Side-chain substitutions in an antibody Fv modelled against an antirestriction protein

The site on this antirestriction protein posed a problem of mixed chemistry. Acidic side chains lay close to aromatic ones and to an arginine, so an antibody had to cover nonpolar surface while accommodating charges of both signs. All structures and binding outcomes described here were computed, and none was measured.

Target sequence: MPETTQAESLVPVARLVSDAERMDFLPFYFGPRLMALGEHEVYCWMGELCKDYRGGFWNFYEVSNGGFYMAPATAQRFQVAVEGNGFEGELSADAAGIVATLFTLSHLCFAEGAKGDGGAALVDSFHALRDFVSTHPEAALILRAID

Starting Fv: VH: EVQLVQSGAEVKKPGASVKVSCKASGYDITDYEIYWVRQAPGQGLEWIGEIDPERGGTNFNEKFKSRATLTVDTSTSTAYLELSSLRSEDTAVYYCARPRLRDYWGQGTLVTVSS VL: DIQMTQSPSSLSASVGDRVTITCKASQNVRRQLAWFQQKPGKAPKGLIRSATRLLSGVPSRFSGSGSGTDFTLTISSLQPEDFATYYCQQSYSTPWTFGQGTKVEIK

The predicted pose of the binder on its target:
């Protein structure tokens, strides 16, 4: 078997955070001062974007390039509508979670960008997650939703 | 509880090869990358490479790329570093690590290369 | 390869002191910088990833800052258990190079 190429090892990949490490995720990525607000904002964005969202369990994902996201742990597909840019479309729970997370990071990092290194870290995570989107099966829809 | 347990110390002659094992327990080895780092006596840390156990992809420090092989046996939950054409400069403690939200390291494996 | 240069090479400080260690990259590494602690005879322990993000179980007296080429690890109130050597590492461009280390001795 040929060796895996360097191109595959350079492509960002998402990994599910295990049950044992779930409690570490939010304080690590949002920081202890923003973790409650960050989590709340993700769920609020999901509710605003997806009128058929009814709560449930969420998975947490780390991306190998420093990005992260949260997504509902369900096979349900969601009807996503973005008021600001007119996007309407159906997305998987994973893709909808990525969209909600990108909106959250965009909002929080704008507010935090004037306050130092915490805001800068959220800016980096936004860009890393956005870079990851290019490899996602629903990339075109996600990119249109966040346009 | 997550643990990385490495094989015991090795003494090798120049030109030989060594294979260091790193057995993971307390988690599914395919869920996380495995990092390999070494430290010569009294010196700093040097990254050797990493392996993605799920996909088999590797990244290497170019210094080691021609002599190092990283593998994972998922059936035994064990990662391996093999370093060939050993030189006295390869004398070091070799560590495996699993980076991420929690940082786990093996206890280190001393490899001594002497003529 | 990206060179990582730490300052100082060593320092002595008292319990309760604020300690600052710097790390300079030879090229822009964005915020892809980690900090490690190592005690004699032990494996390294990760403290910080992405320049500013504390790993789980790391005391809040540790903080990281910086971006680009200039980075800082700060210990706000040095404790006796913080006697160790500290390393930075960049993960922007392979090989993931480490700094040469900073030894912190407690008086």
């Amino acid at each position: 078997m040929p060796e895996t190429t360097q191109a595959e090892s350079l492509v960002p990949v998402a990994r599910l955070v295990s049950d044992a490490e779930r409690m570490d995720f939010l304080p690590f990525y949002f920081g202890p001062r923003l973790m409650a607000l960050g989590e709340h904002e993700v769920y609020c964005w999901m509710g605003e974007l997806c009128k058929d969202y009814r709560g449930g369990f969420w998975n947490f994902y780390e991306v190998s390039n420093g990005g992260f996201y949260m997504a509902p742990a369900t096979a349900q597909r969601f009807q996503v509508a973005v008021e600001g840019n007119g996007f309407e479309g159906e997305l998987s729970a994973d893709a909808a979670g990525i969209v909600a997370t990108l909106f959250t990071l965009s909002h929080l990092c704008f507010a935090e960008g004037a306050k130092g290194d915490g805001g800068a870290a959220l800016v980096d995570s936004f860009h890393a997650l956005r870079d990851f989107v290019s490899t996602h099966p629903e990339a075109a829809l996600i990119l249109r939703a966040i346009d | 509880e997550v643990q990385l347990v490495q094989s015991g110390a090795e003494v090798k002659k120049p030109g030989a090869s060594v294979k260091v094992s790193c057995k993971a327990s307390g988690y599914d080895i395919t869920d996380y990358e495995i990092y390999w780092v070494r430290q010569a006596p009294g010196q700093g840390l040097e990254w050797i490479g990493e392996i993605d156990p799920e996909r088999g992809g590797t990244n290497f420090n170019e210094k080691f790329k021609s002599r190092a092989t990283l593998t994972v046996d998922t059936s035994t939950s064990t990662a391996y570093l093999e370093l060939s054409s050993l030189r006295s400069e390869d004398t070091a403690v070799y560590y495996c690590a699993r980076p991420r939200l929690r940082d786990y390291w093996g206890q280190g494996t001393l490899v001594t290369v002497s003529s | 390869d990206i060179q990582m240069t730490q300052s100082p090479s060593s320092l002595s400080a008292s319990v309760g002191d604020r300690v600052t260690i710097t790390c300079k990259a030879s090229q822009n590494v964005r915020r892809q910088l980690a900090w490690f602690q190592q005690k004699p005879g032990k494996a390294p322990k990760g403290l910080i990833r992405s320049a500013t993000r504390l790993l789980s179980g790391v005391p809040s007296r540790f903080s990281g800052s910086g971006s680009g080429t200039d980075f800082t690890l700060t210990i706000s109130s040095l404790q006796p258990e913080d006697f160790a050597t500290y390393y930075c590492q960049q993960s922007y461009s392979t090989p993931w190079t480490f700094g040469q280390g900073t030894k912190v001795e407690i008086k």

Residues were numbered sequentially along each chain, without an antibody numbering scheme. Each variant was made from, and compared with, the best design up to that point, called the working design.

The first variant combined heavy-chain Y32K, D52V and R102M with light-chain L54Y. Heavy-chain Y32 had hydrogen-bonded to target E21, D52 had formed a salt bridge with target R15, and R102 had bound target E21 and D24. Light-chain L54 had only grazed target F28. The predicted binding verdict was strongly unfavorable. No reliable bound structure emerged. Removing charged partners of the target's R15 and D24 may have been costly, but the substitutions could not be judged separately.

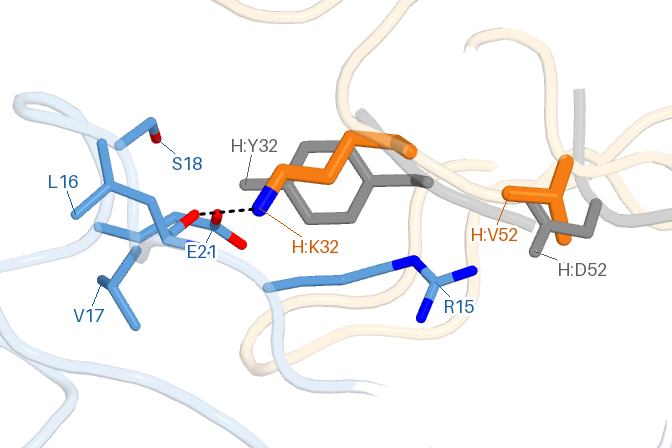
Heavy-chain Y32K and D52V near target R15 and E21, with old side chains gray, new ones orange and target residues blue. These views use one predicted model apiece and draw its polar contacts as dashes; only those that persist from model to model count as bonds in the text.

Light-chain R49V replaced a framework arginine that packed against target F28 and formed a salt bridge with target E62. This variant was predicted to bind less readily. Valine still reached F28, but the salt bridge disappeared, as did packing by heavy-chain L101 on target E21 and heavy-chain R102 on target D24. The short, branched side chain may have given the third heavy-chain loop, CDR-H3, less support.

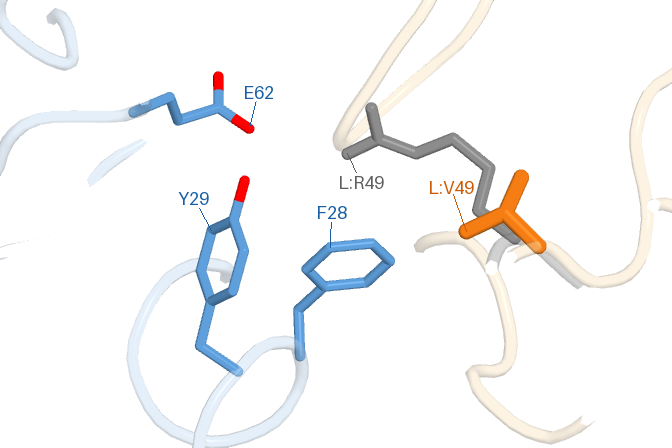
Light-chain R49V with target F28, Y29 and E62.

Heavy-chain R100D reversed the charge of a CDR-H3 residue that lay against target R15, a like charge. The predicted result was much poorer binding, and the complex could not be modelled with confidence. Although aspartate might have complemented R15, the target's E21 and E62 were also nearby and probably repelled it.

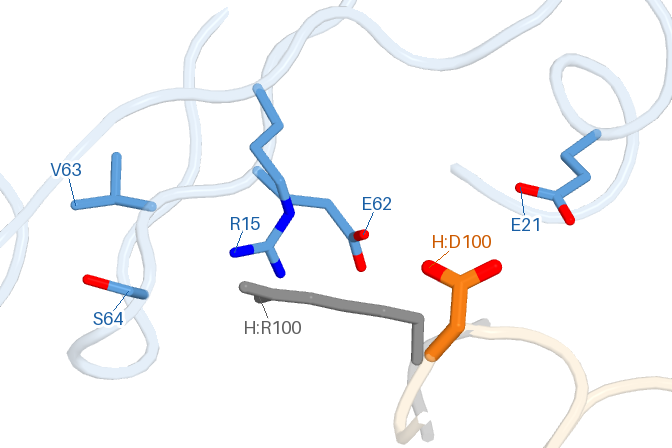
Heavy-chain R100D with target R15, E21 and E62.

Light-chain S56A removed a hydroxyl from a CDR-L2 residue that hydrogen-bonded to and packed against target D24. For predicted binding, the substitution was neutral. Alanine kept the packing, which suggested that the hydrogen bond was worth little, as is common where water can substitute. The serine was retained.

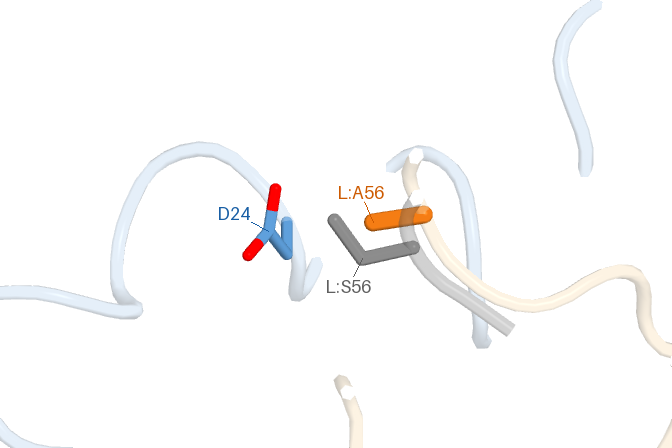
Light-chain S56A with target D24.

Light-chain R53Y altered a CDR-L2 arginine that packed against target F28, Y29 and A121 and hydrogen-bonded to target S125 and the backbone of Y29 and A121. Relative to the working design, it was predicted to disfavor complex formation strongly. The model found no dependable placement. A rigid ring probably could not reproduce arginine's flexible stem and its fan of hydrogen-bond donors.

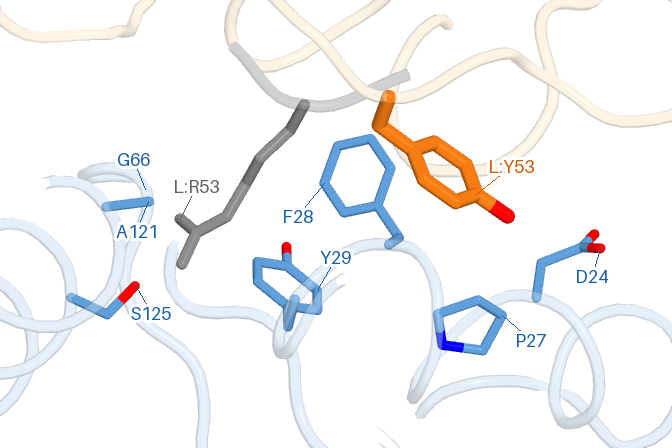
Light-chain R53Y with target F28, Y29, A121 and S125.

Heavy-chain D31A, Y32G and N59L were introduced with light-chain T52S. In the heavy chain, the D31 backbone had hydrogen-bonded to target R15, Y32 had bonded to target E21, and N59 had brushed target Q6 and S9. Light-chain T52 had packed against target D117. This form was predicted to perform better and became the working design.

The binder shifted on the target. Heavy-chain A31 and G32 only skimmed target R15, heavy-chain L59 packed on target E8, and light-chain S52 stayed against target D117. Light-chain R31 also engaged D117, while heavy-chain R100 took over the salt bridge to target E62 from light-chain R49. The repositioning may have produced the gain, but this variant alone could not credit any single substitution.

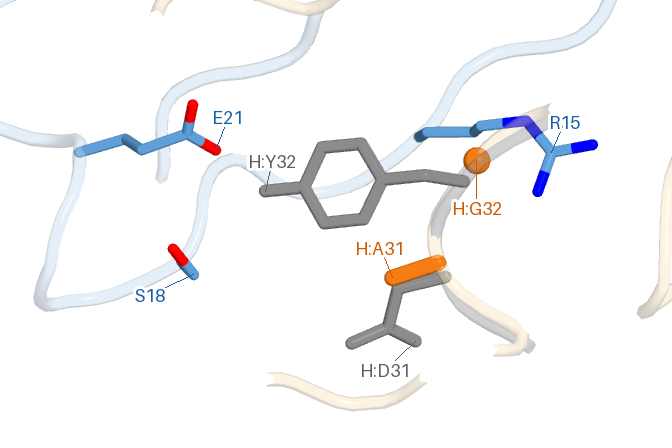
Heavy-chain Y32G and D31A with target R15, S18 and E21.

The next variant carried heavy-chain T30Q and E54D with light-chain R31S and S56N. Heavy-chain T30 had no persistent contact at this stage, and E54 formed a salt bridge with target R15. Light-chain R31 formed salt bridges with target D117 and D124, and S56 hydrogen-bonded to target D24. The computed verdict on binding was unfavorable. Heavy-chain Q30 and D54 made no lasting contact, light-chain S31 only hydrogen-bonded to D124, and light-chain N56 merely packed on D24. The lost charge pairs offered a plausible explanation for the group as a whole.

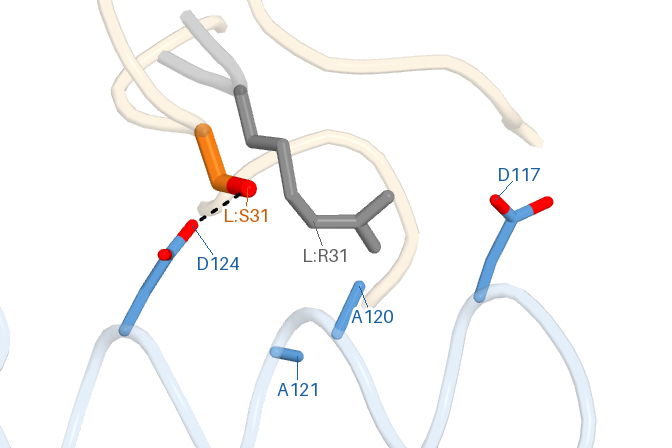
Light-chain R31S with target D117, A120, A121 and D124.

Heavy-chain D52E lengthened the CDR-H2 acid that formed a salt bridge with target R15. The variant was predicted to bind more readily and was carried forward. Glutamate kept the salt bridge and added packing against target V13. Heavy-chain E50 now packed on target L10, and heavy-chain L59 on target S9 and L10. The extra methylene apparently preserved the charge pair while letting this region settle against the target's N-terminal segment.

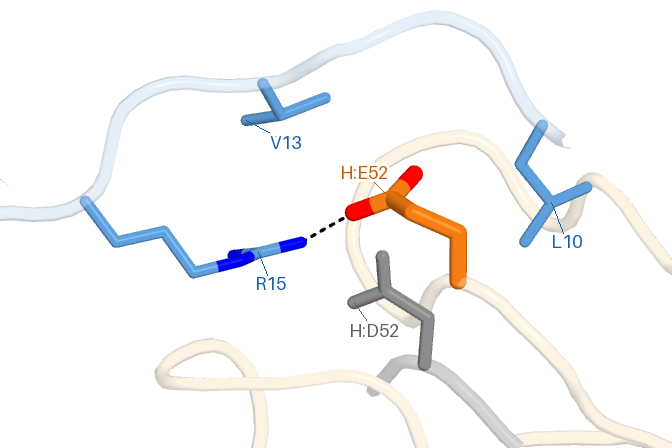
Heavy-chain D52E with target L10, V13 and R15.

Heavy-chain A31L was combined with light-chain R31S, R49I and S52G. Heavy-chain A31 had lightly touched target R15. In the light chain, R31 had paired with target D117 and D124, R49 had packed on target F28, and S52 on D117. Predicted binding was much poorer, with no trustworthy model of the complex. Losing arginines that faced an acidic surface was a possible cause, though the other substitutions could also have contributed.

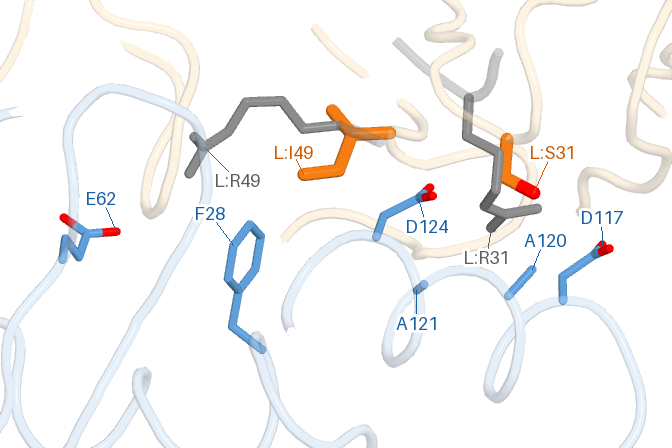
Light-chain R31S and R49I with target F28, E62, D117 and D124.

Light-chain R49T replaced the framework arginine, which by now packed on target F28 without bridging to target E62. For predicted binding, it was highly detrimental. Threonine scarcely reached F28. Heavy-chain E52 lost its salt bridge to target R15, and heavy-chain L101 and R102 lost contacts with target E21. New heavy-chain contacts, from E52 to target L10 and Y104 to target E21, evidently did not compensate. As with valine, the wider disruption suggested that arginine's length or charge helped seat the neighboring loops.

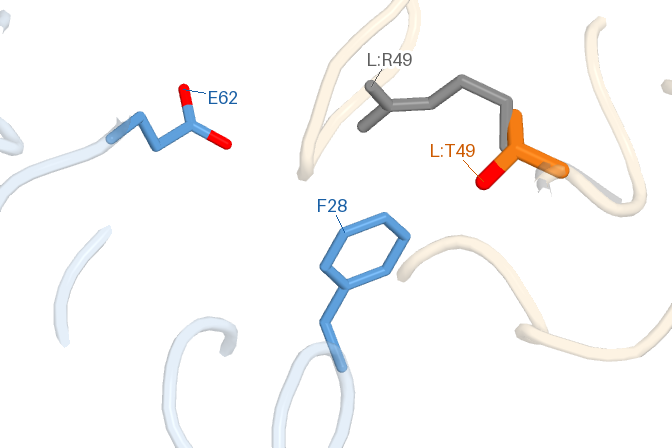
Light-chain R49T with target F28 and E62.

Heavy-chain G57A added a methyl group to a CDR-H2 residue at the fringe of target L10. The substitution was predicted to leave complex formation essentially unaffected. Alanine touched L10 just as lightly, apparently burying little additional surface, and it was not adopted.

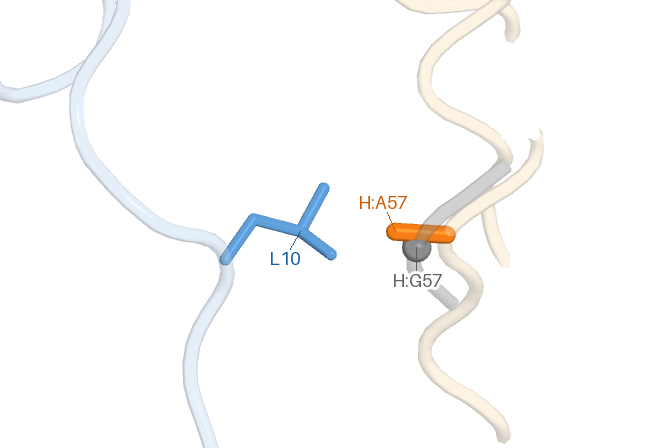
Heavy-chain G57A with target L10.

Heavy-chain L59K, R98K and R102W were tested with light-chain S52K. In the heavy chain, L59 had packed along target E8, S9 and L10, R98 had formed a salt bridge with target E21, and R102 had bound target A20, E21 and D24. Light-chain S52 had rested on target D117. This form was predicted to perform far worse than the working design, and its placement remained unresolved. Tryptophan could not have kept the salt bridge to D24, and lysine may have suited L10 poorly, but neither effect was isolated.

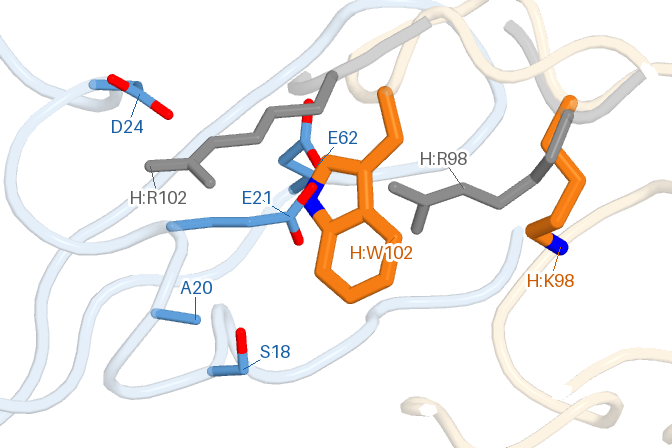
Heavy-chain R102W and R98K, laid onto the earlier design's pose, with target A20, E21 and D24.

Heavy-chain G32Y restored the original CDR-H1 tyrosine where glycine lay at the edge of target R15. The predicted binding verdict was unfavorable. The ring made only glancing contact with target R15, E21 and E62. Despite some new contacts nearby, heavy-chain R100 lost its salt bridge to E62, and heavy-chain R102 lost hydrogen bonds to target A20 and E21. Glycine probably left room for CDR-H3 to adopt the better arrangement.

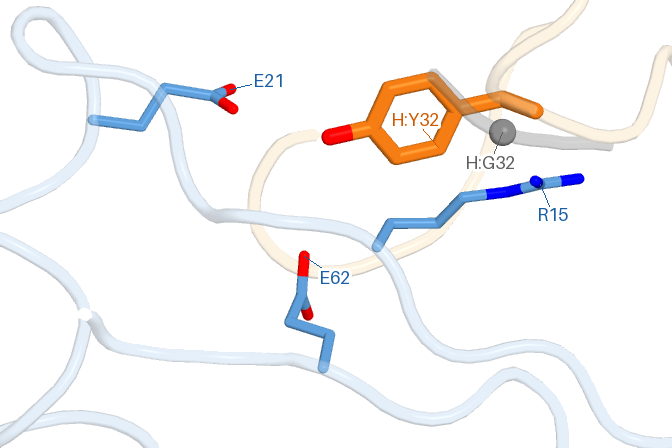
Heavy-chain G32Y with target R15, E21 and E62.

Heavy-chain A31D restored the original aspartate where alanine made marginal contact with target R15. The variant was predicted to bind more readily and became the working design. Aspartate itself only brushed target R15 and L16, but heavy-chain R100 gained a hydrogen bond to the L16 backbone. A negative charge near these arginines may have eased their repulsion. The earlier improvement had therefore probably not depended on alanine here.

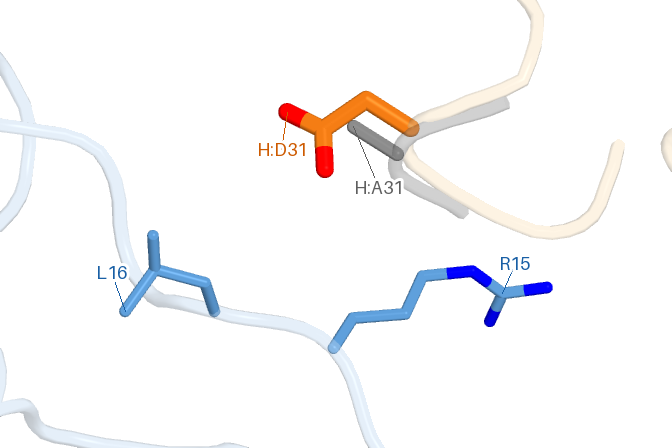
Heavy-chain A31D with target R15 and L16.

Light-chain T94A shortened a CDR-L3 residue that grazed target A7. Predicted binding was about the same. Alanine lightly touched target A7 and E8, and light-chain R49 ceased to pack on target F28 without evident cost. Position 94 appeared peripheral, and threonine was kept.

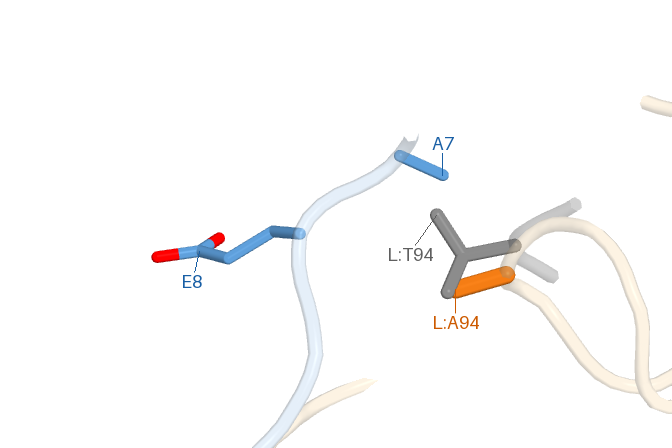
Light-chain T94A with target A7 and E8.

Heavy-chain G57A was tested again in the updated working design, where glycine still skimmed target L10. For predicted binding, it was neutral and was not retained. Alanine gained no firmer contact. Heavy-chain E54 replaced E52 as a salt-bridge partner of target R15, while backbone hydrogen bonds from heavy-chain T30 to R15 and L101 to target E62 were lost. The exchange suggested that neighboring acids could share the role of binding R15.

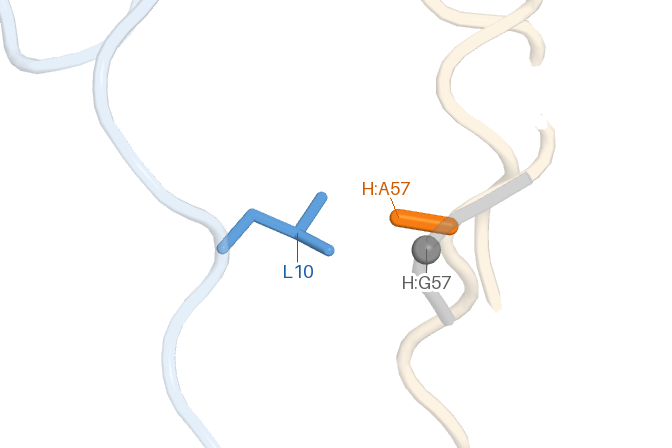
Heavy-chain G57A with target L10.

Heavy-chain P53D replaced a CDR-H2 proline that made slight contact with target R15. Relative to the working design, it was predicted to disfavor complex formation. Aspartate found no stable partner, and heavy-chain L101 lost its backbone hydrogen bond to target E62. The contacts explained little, but proline may have helped hold the loop's shape.

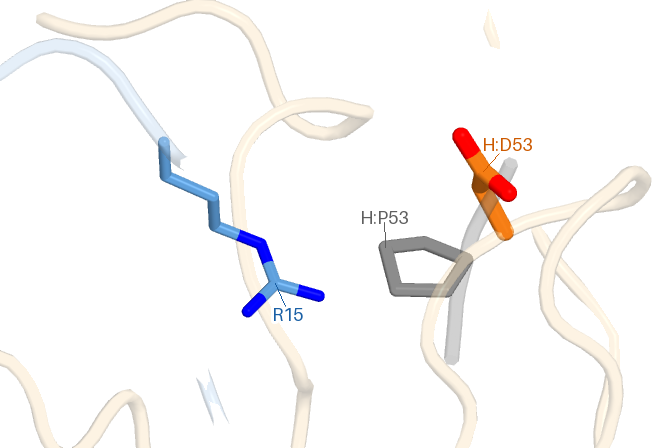
Heavy-chain P53D with target R15.

The best design overall carried heavy-chain Y32G, D52E and N59L and light-chain T52S, with heavy-chain D31 restored. It was predicted to bind far better than the starting Fv, and its interface was modelled with confidence.

Final Fv: VH: EVQLVQSGAEVKKPGASVKVSCKASGYDITDGEIYWVRQAPGQGLEWIGEIEPERGGTLFNEKFKSRATLTVDTSTSTAYLELSSLRSEDTAVYYCARPRLRDYWGQGTLVTVSS VL: DIQMTQSPSSLSASVGDRVTITCKASQNVRRQLAWFQQKPGKAPKGLIRSASRLLSGVPSRFSGSGSGTDFTLTISSLQPEDFATYYCQQSYSTPWTFGQGTKVEIK

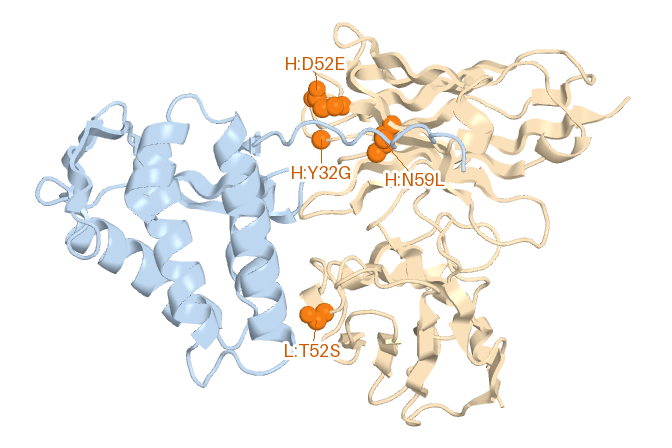
The whole final complex, with the target pale blue, the binder pale orange and side chains that differ from the start as orange spheres.

For this target, the predictions favored a nonpolar center flanked by arginines. Heavy-chain L101 packed against target V17, F25, F28 and Y29, although it was never varied. Heavy-chain R98, R100 and R102 paired with target E21, E62 and D24, respectively, and light-chain R31 with target D117 and D124. Light-chain R53 combined aromatic packing with backbone hydrogen bonding, and light-chain R49 outperformed its shorter replacements. Single substitutions supported arginine at heavy-chain 100 and light-chain 49 and 53, whereas evidence for the other arginines came from contacts and combined variants.

Around target R15, the predictions favored well-placed acids: aspartate at heavy-chain 31 and glutamate at heavy-chain 52, with E33 also forming a salt bridge. They preferred glycine at heavy-chain 32, and leucine at heavy-chain 59 fitted the target's N-terminal segment, though its contribution was not isolated. Alanine was tolerated without benefit at heavy-chain 57 and light-chain 56 and 94. The substitutions to avoid, according to the models, were aspartate at heavy-chain 53 or 100, tyrosine at heavy-chain 32 or light-chain 53, and short, branched side chains at light-chain 49.